# A nanobody against a VapC family toxin

Our target is the type II toxin-antitoxin system VapC family toxin from a Candidatus Woesearchaeota archaeon.

Target sequence: MNEYFFDTFALVEINRGNPSYLKYKTSKFVTTLLNLMEFYNVLLREFDLVRSSSEFDFYLGGCVEITPEVIKEAVEFRIRINRNSKFRISYVDAIGYVISQALGIKFLTGDEAFRNIENVEFVK

Starting nanobody, numbered sequentially like the target: QVQLVESGGGLVQAGGSLRLSCAASGFTVSSYLMAWYRQAPGKEREWVAAIFSQRDTTKYADSVKGRFTISRDNAKNTVYLQMNSLKPEDTAVYYCYVLADRTYWGQGTQVTVSA

A model of the two together, with the target as the first chain:
């Protein structure tokens, strides 16, 4: 069974029941508390506090630590990629992508900035 | 121009050791996340080990943990994979990888482990 890094886009689409994401609902996954922070912001626009908290808590078991080494690598990567692209990736995206590369798993996203980046599972 | 050239592969008996080298040009190995991947016949490329640009922090796939060591020599601008206690299932083409403004790969070196 394949393992994926769920970025915020993926978390949102899985929660909304996007058919393209159905097979990832049962996948092994990792994410970070920063992705869950962004996800919770979306949940609060759609649900009450009880349900939003419950949906947030469902993904806690997949959170991996954001180490100083990951942060430094991610910020340096973000600077490099943003110089060479019309798309700007966020700090949260860069952290997630670097974690995925350091763990040898695919980065699951539908963000256009990642469409042509290697080791990305691009799904809309 | 970024270039990665792997060497050190070969035929080795199970239980033996090999050291793979990845000579880099066009960038400094100490400044980037680097990794080794491998691809066995009929299988997808699989991640083996990674080394961060900072403090030489390393990560390993469970299948190789305790047997393989990734390292680098900044003076030679080279990354290594020391492979000990080799098993037939370690047979694959081994690829060097760097994460810069995008991913870059070497051409690979064959490792064959006989029973």
């Amino acid at each position: 069974m394949n393992e994926y890094f769920f970025d915020t886009f993926a978390l949102v689409e899985i929660n909304r029941g996007n058919p393209s994401y159905l097979k990832y609902k049962t996948s092994k996954f990792v994410t970070t508390l920063l992705n869950l922070m962004e996800f919770y912001n979306v949940l609060l626009r759609e649900f009450d506090l009880v349900r939003s908290s419950s949906e947030f808590d469902f993904y806690l078991g997949g959170c991996v630590e954001i180490t100083p080494e990951v942060i430094k690598e991610a910020v340096e990567f973000r600077i490099r990629i943003n110089r060479n692209s019309k798309f700007r990736i966020s700090y949260v995206d860069a952290i997630g992508y670097v974690i995925s590369q350091a763990l040898g798993i695919k980065f699951l996203t539908g963000d256009e900035a990642f469409r042509n980046i290697e080791n990305v599972e691009f799904v809309k | 121009q970024v270039q990665l050239v792997e060497s050190g592969g070969g035929l080795v008996q199970a239980g033996g050791s090999l050291r793979l080298s990845c000579a880099a040009s066009g960038f400094t190995v100490s400044s980037y996340l680097m990794a080794w991947y491998r691809q066995a016949p009929g299988k997808e490329r699989e991640w083996v080990a990674a080394i961060f640009s900072q403090r030489d922090t390393t990560k390993y796939a469970d299948s190789v943990k305790g047997r393989f060591t990734i390292s680098r020599d900044n003076a030679k601008n080279t990354v290594y994979l020391q492979m000990n206690s080799l098993k037939p299932e370690d047979t694959a083409v081994y690829y060097c990888y760097v994460l810069a403004d995008r991913t870059y790969w070497g051409q690979g070196t064959q490792v064959t482990v006989s029973a």

Every structure here is modeled rather than measured, so take each effect on binding as a prediction.

## CDR2 and the target helix around E73

Our first candidate carries Q54K in CDR2 and A100M in CDR3. Together, these changes increase the binder's predicted affinity. Q54 lies against the target's K72, and the lysine keeps that contact while adding a salt bridge to the target's E76. M100 makes the same backbone hydrogen bond to target R80 that alanine does, and the binder's D101 now rests on R80 too. The charge pair is an appealing explanation, but the mutations arrive together, so neither can claim the credit. This candidate becomes our template, the design we build on and compare against.

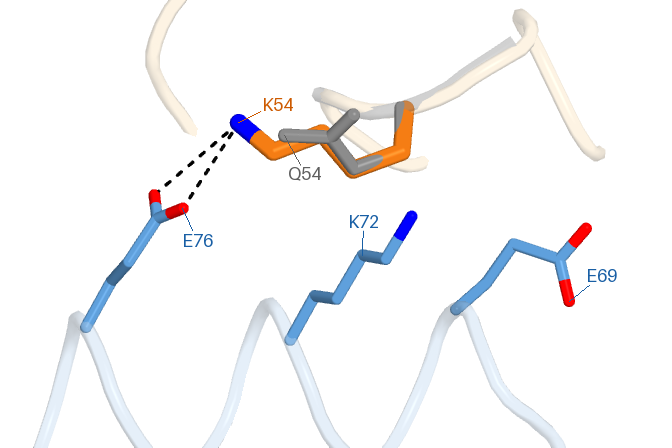
Q54K beside target E69, K72 and E76, with the old side chain in gray, the new one in orange and target residues in blue. Throughout, dashed lines are the polar contacts of just the one model drawn; the text goes by what most predictions agree on, which may be fewer bonds.

Next come Y32F in CDR1 and F52L and R55G in CDR2. The model suggests that they leave affinity higher than before. Position 32 stays against target R80 without its hydroxyl. The smaller L52 keeps target E69 and V70 but gives up E73 and A102, while position 55 only grazes E69 either way. The binder's K54 gains contact with E69 as T57 loses its hydrogen bond there. These contacts offer no obvious reason for the gain. All three mutations join the template.

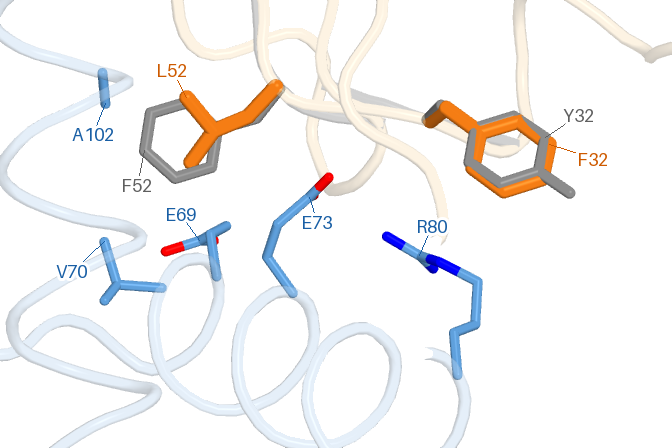
F52L and Y32F with target E69, V70, E73, R80 and A102.

Now take L33R in CDR1 with S53K in CDR2. The pair is predicted to weaken binding sharply, and no reliable complex emerges. In the template, both binder positions hydrogen-bond to target E73, and L33 also lies against E73 and A102. Positive charges might seem natural near a glutamate, but these long side chains may not fit so close a junction. We keep the template.

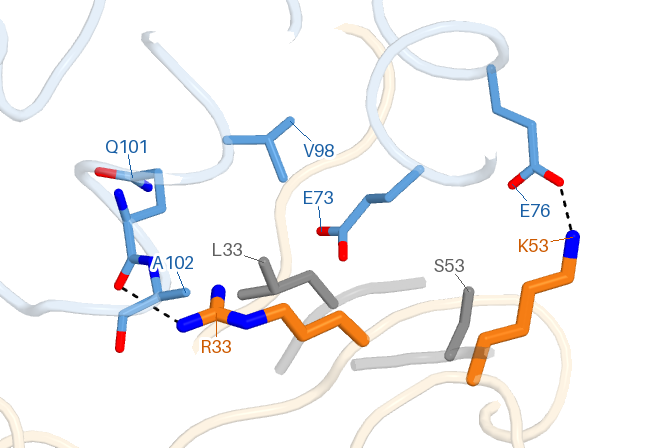
L33R and S53K with target E73, E76, V98, Q101 and A102.

For T57I, in CDR2, the affinity forecast shows no real departure from the template. Threonine only brushes target E69, whereas isoleucine settles against it. Meanwhile the binder's framework W47 loses contact with target A102. The two effects may cancel, and T57 stays.

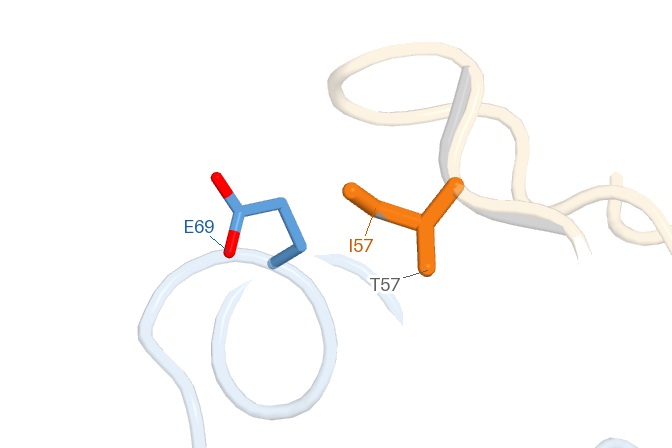
T57I next to target E69.

## The surface around target Q101 and A102

The next candidate combines T57H and K59L in CDR2 with Y97S in CDR3. These substitutions greatly reduce predicted affinity. H57 makes no lasting contact, and position 59 remains at the fringe of target A102 and L103. The binder's Y97 hydrogen-bonds to target Q101, a bond the short serine fails to replace. Binder L52 also loses target V70, and binder T103 loses its hydrogen bond to E118. Removing the tyrosine is a plausible cause, though it is not tested alone.

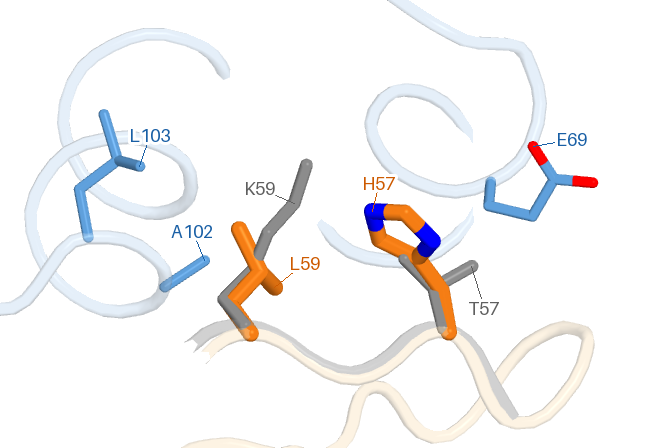
K59L and T57H with target E69, A102 and L103.

In the variant with F32P, L33F and S53T, modeled recognition of the target is far poorer. Proline gives up the ring's contact with target R80. F33 lies against target Q101 and A102 but loses the backbone hydrogen bond to E73, while T53 preserves serine's bonds to that glutamate. New hydrogen bonds, from binder Y37 to N119 and binder T57 to E69, come alongside lost packing at binder L52 and L99. I would suspect the disturbance to CDR1, since proline also restricts the backbone.

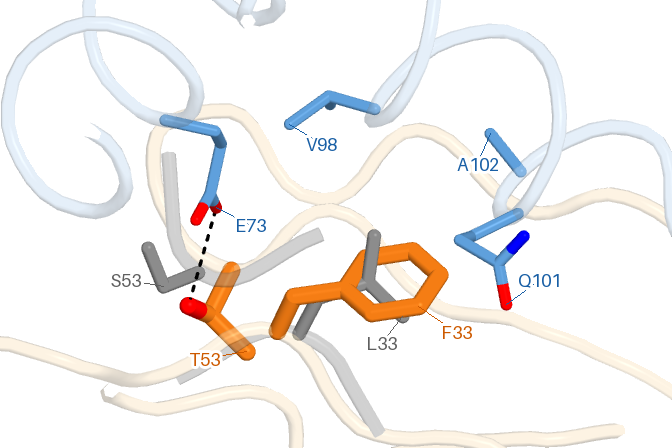
L33F and S53T with target E73, V98, Q101 and A102.

Here are F32Y, L52F and, in CDR3, L99M. Within the binder, these changes steeply decrease expected affinity and leave no trustworthy pose. The first two restore starting residues that already supported a complex, which points suspicion at L99M. The binder's L99 nestles against the target's F77, Y97 and Q101, and its backbone hydrogen-bonds to R80. Flexible, unbranched methionine may fill that space less well. The template is unchanged.

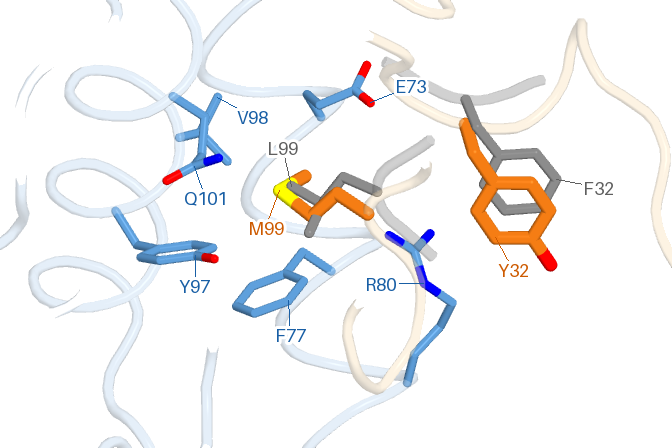
L99M and F32Y with target E73, F77, R80, Y97, V98 and Q101.

## CDR3 and the target's R80, N84 and E118

We turn to T103I alone, in CDR3. The model suggests that it raises affinity above the template's. Threonine touches target E118 and hydrogen-bonds to it. Isoleucine gives up the bond but lies against both E118 and N119. Presumably the broader packing is worth more than a polar bond that water could also supply. T103I is carried into the template.

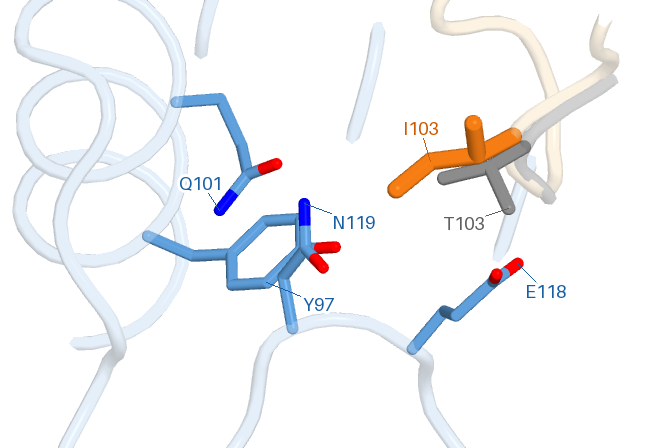
T103I with target Y97, Q101, E118 and N119.

L99I, D101E and I103V all sit in CDR3, and together they are predicted to weaken binding greatly. I99 keeps target F77, Y97 and the backbone bond to R80, but loses Q101. The binder's D101 rests on R80 and hydrogen-bonds to N84, whereas glutamate merely touches N84. V103 reaches target E118 but no longer N119. Each mutation looks conservative, yet each sheds a contact, and the losses may add up.

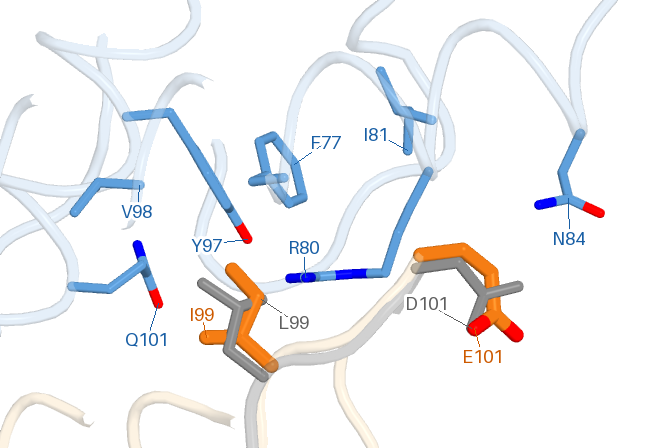
L99I and D101E with target F77, R80, I81, N84, Y97, V98 and Q101.

With L52F, T57S and M100A, predicted affinity declines from the template. F52 regains target E73 and A102, and S57 lies against E69. A100 keeps the backbone bond to R80, but its binder neighbor D101 loses both its R80 contact and its hydrogen bond to N84. Recall that D101 first met R80 when methionine arrived. M100 may therefore help position the loop, although neither candidate isolates it.

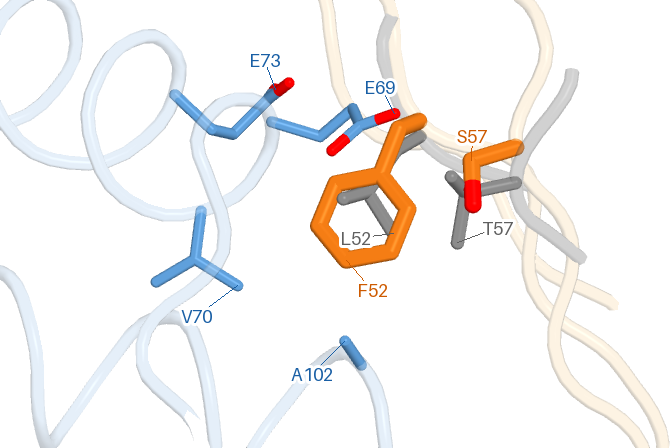
L52F and T57S with target E69, V70, E73 and A102.

The D101T substitution, on its own, reduces computed affinity. Threonine touches target N84 but loses aspartate's hydrogen bond to it and the contact with R80. A negative charge suits a nearby arginine, yet glutamate lost the same interactions, so aspartate's length probably matters too. We keep D101.

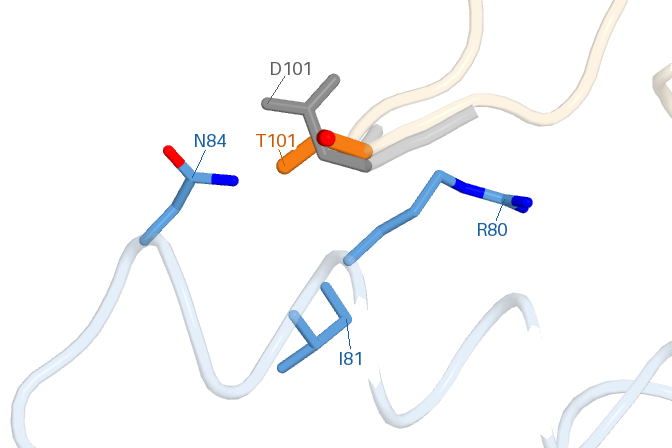
D101T with target R80, I81 and N84.

In the K54E, M100D and I103R variant, predicted recognition is much poorer, with no dependable pose. Binder position 54 now offers a negative charge to target E69 and E76, where lysine offered a positive one. The other mutations put charges in place of two nonpolar CDR3 residues, near target R80 and E118. Repulsion at 54 is a reasonable guess, but we cannot separate the three.

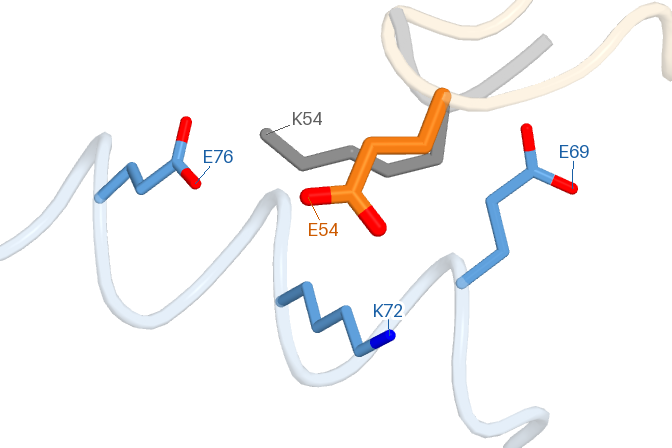
K54E with target E69, K72 and E76, the variant laid onto the earlier design's pose.

## The contacts with target E73 and F77

Consider L33V with K54T. These changes markedly decrease the binder's predicted affinity, and the model cannot place it with confidence. Valine is shorter than the leucine that spans target E73 and A102, and threonine cannot form lysine's salt bridge to E76. Either loss could contribute.

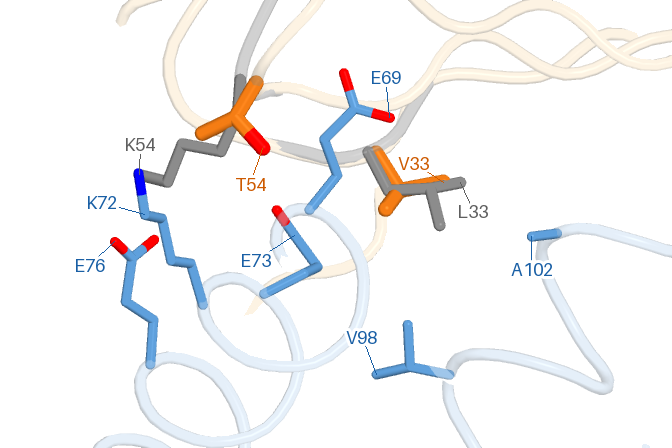
K54T and L33V with target E69, K72, E73, E76, V98 and A102.

Now L99Y, by itself. The model suggests that it leaves affinity far lower than before, without a credible pose. The space leucine occupies against target F77, Y97 and Q101 probably cannot take a large ring with a polar tip. Methionine and isoleucine also appeared in much weaker candidates, consistent with a site that selects for leucine's shape.

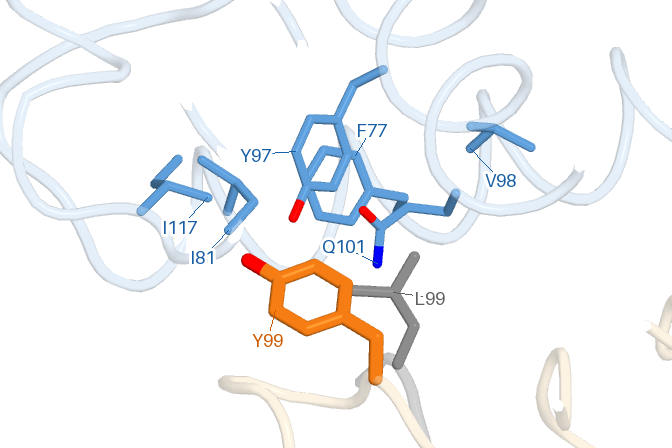
L99Y with target F77, I81, Y97, V98, Q101 and I117.

L33R, Y97E and I103V together are expected to weaken binding severely, and the binder's placement becomes uncertain. Arginine brings charge to leucine's spot on target A102. Glutamate replaces the binder tyrosine that bonds to target Q101, and valine shortens the side chain that reaches N119. All three positions have changed in other weak candidates, so the blame stays unassigned.

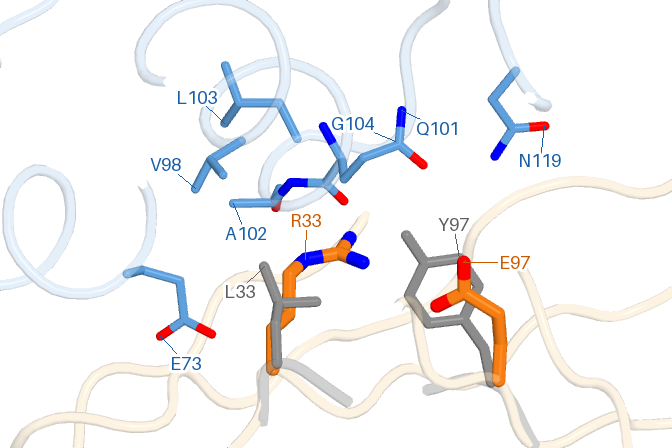
L33R and Y97E with target E73, V98, Q101, A102, L103, G104 and N119, the variant laid onto the earlier design's pose.

For L33Y with L52G, the affinity forecast falls far below the template, and no convincing complex forms. Tyrosine may crowd the space by target E73 and A102, while glycine removes the side chain covering E69 and V70. Both leucines stay.

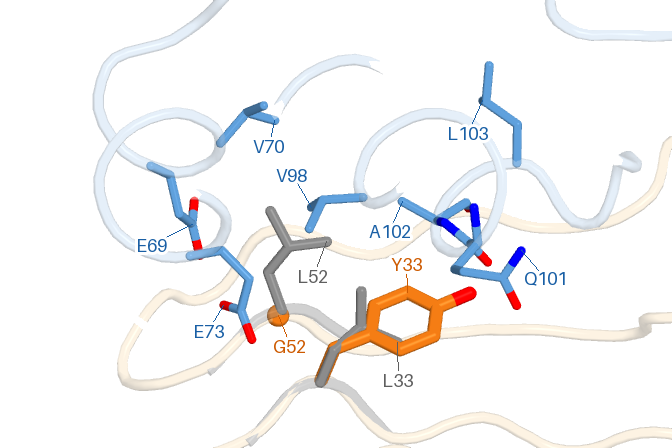
L33Y and L52G with target E69, V70, E73, V98, Q101, A102 and L103, the variant laid onto the earlier design's pose.

Then we have F32Y with S53K and D56N in CDR2. These substitutions reduce predicted affinity. Y32 still rests on target R80. K53 gains a salt bridge to target E76 but loses serine's hydrogen bonds to E73, and N56 adds a backbone bond to E69 where aspartate had no stable contact. Binder K54 slips off E69 and K72, and L52 off V70. The new bonds apparently do not repay these losses. Since lysine at 53 is accommodated here, L33R looks the likelier reason their earlier pairing lost its pose.

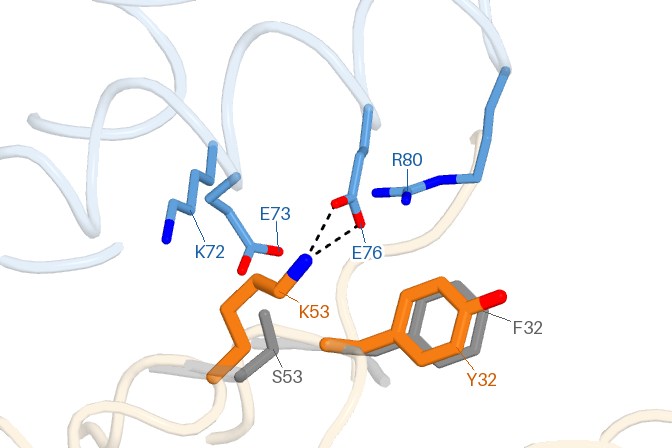
S53K and F32Y with target K72, E73, E76 and R80.

## The whole interface

The best design is the template carrying Y32F, F52L, Q54K, R55G, A100M and T103I. It is predicted to bind far better than the starting nanobody, with a confidently modeled interface.

Final sequence: QVQLVESGGGLVQAGGSLRLSCAASGFTVSSFLMAWYRQAPGKEREWVAAILSKGDTTKYADSVKGRFTISRDNAKNTVYLQMNSLKPEDTAVYYCYVLMDRIYWGQGTQVTVSA

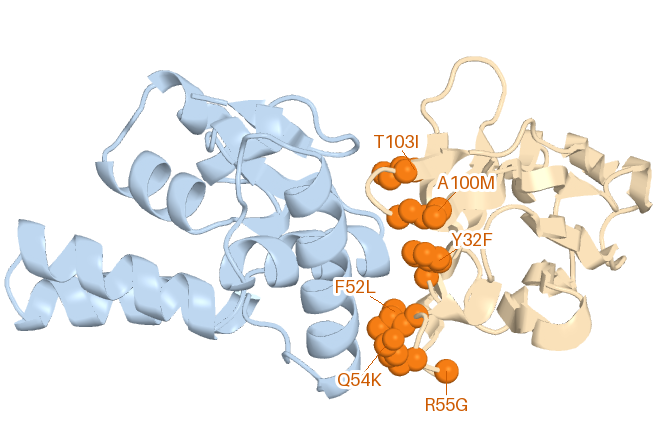
The final complex, with the target in pale blue, the binder in pale orange and side chains that differ from the start as orange spheres.

So what does this target want? The predictions favor leucine at binder position 99, against target F77, Y97 and Q101. They also favor leucine at 33 and a small hydroxyl side chain at 53, both holding target E73. Around these sit a ring at 32 on R80, leucine at 52 on E69 and V70, and lysine at 54 paired with E76, although these preferences come from combined mutations.

In CDR3, single mutations support aspartate at 101, for target R80 and N84, and isoleucine at 103, for E118 and N119. The favored design also keeps M100's backbone bond to R80, the binder's Y97 on target Q101, and framework W47 and W105 on the target's A102–G104 stretch and E118, respectively.

The predictions argue against tyrosine at 99 and, less directly, against resizing 33 or 99, shrinking 97, putting a long side chain at 53 or making 54 acidic. They favor preserving this close fit over adding a hydrogen bond or salt bridge at its expense.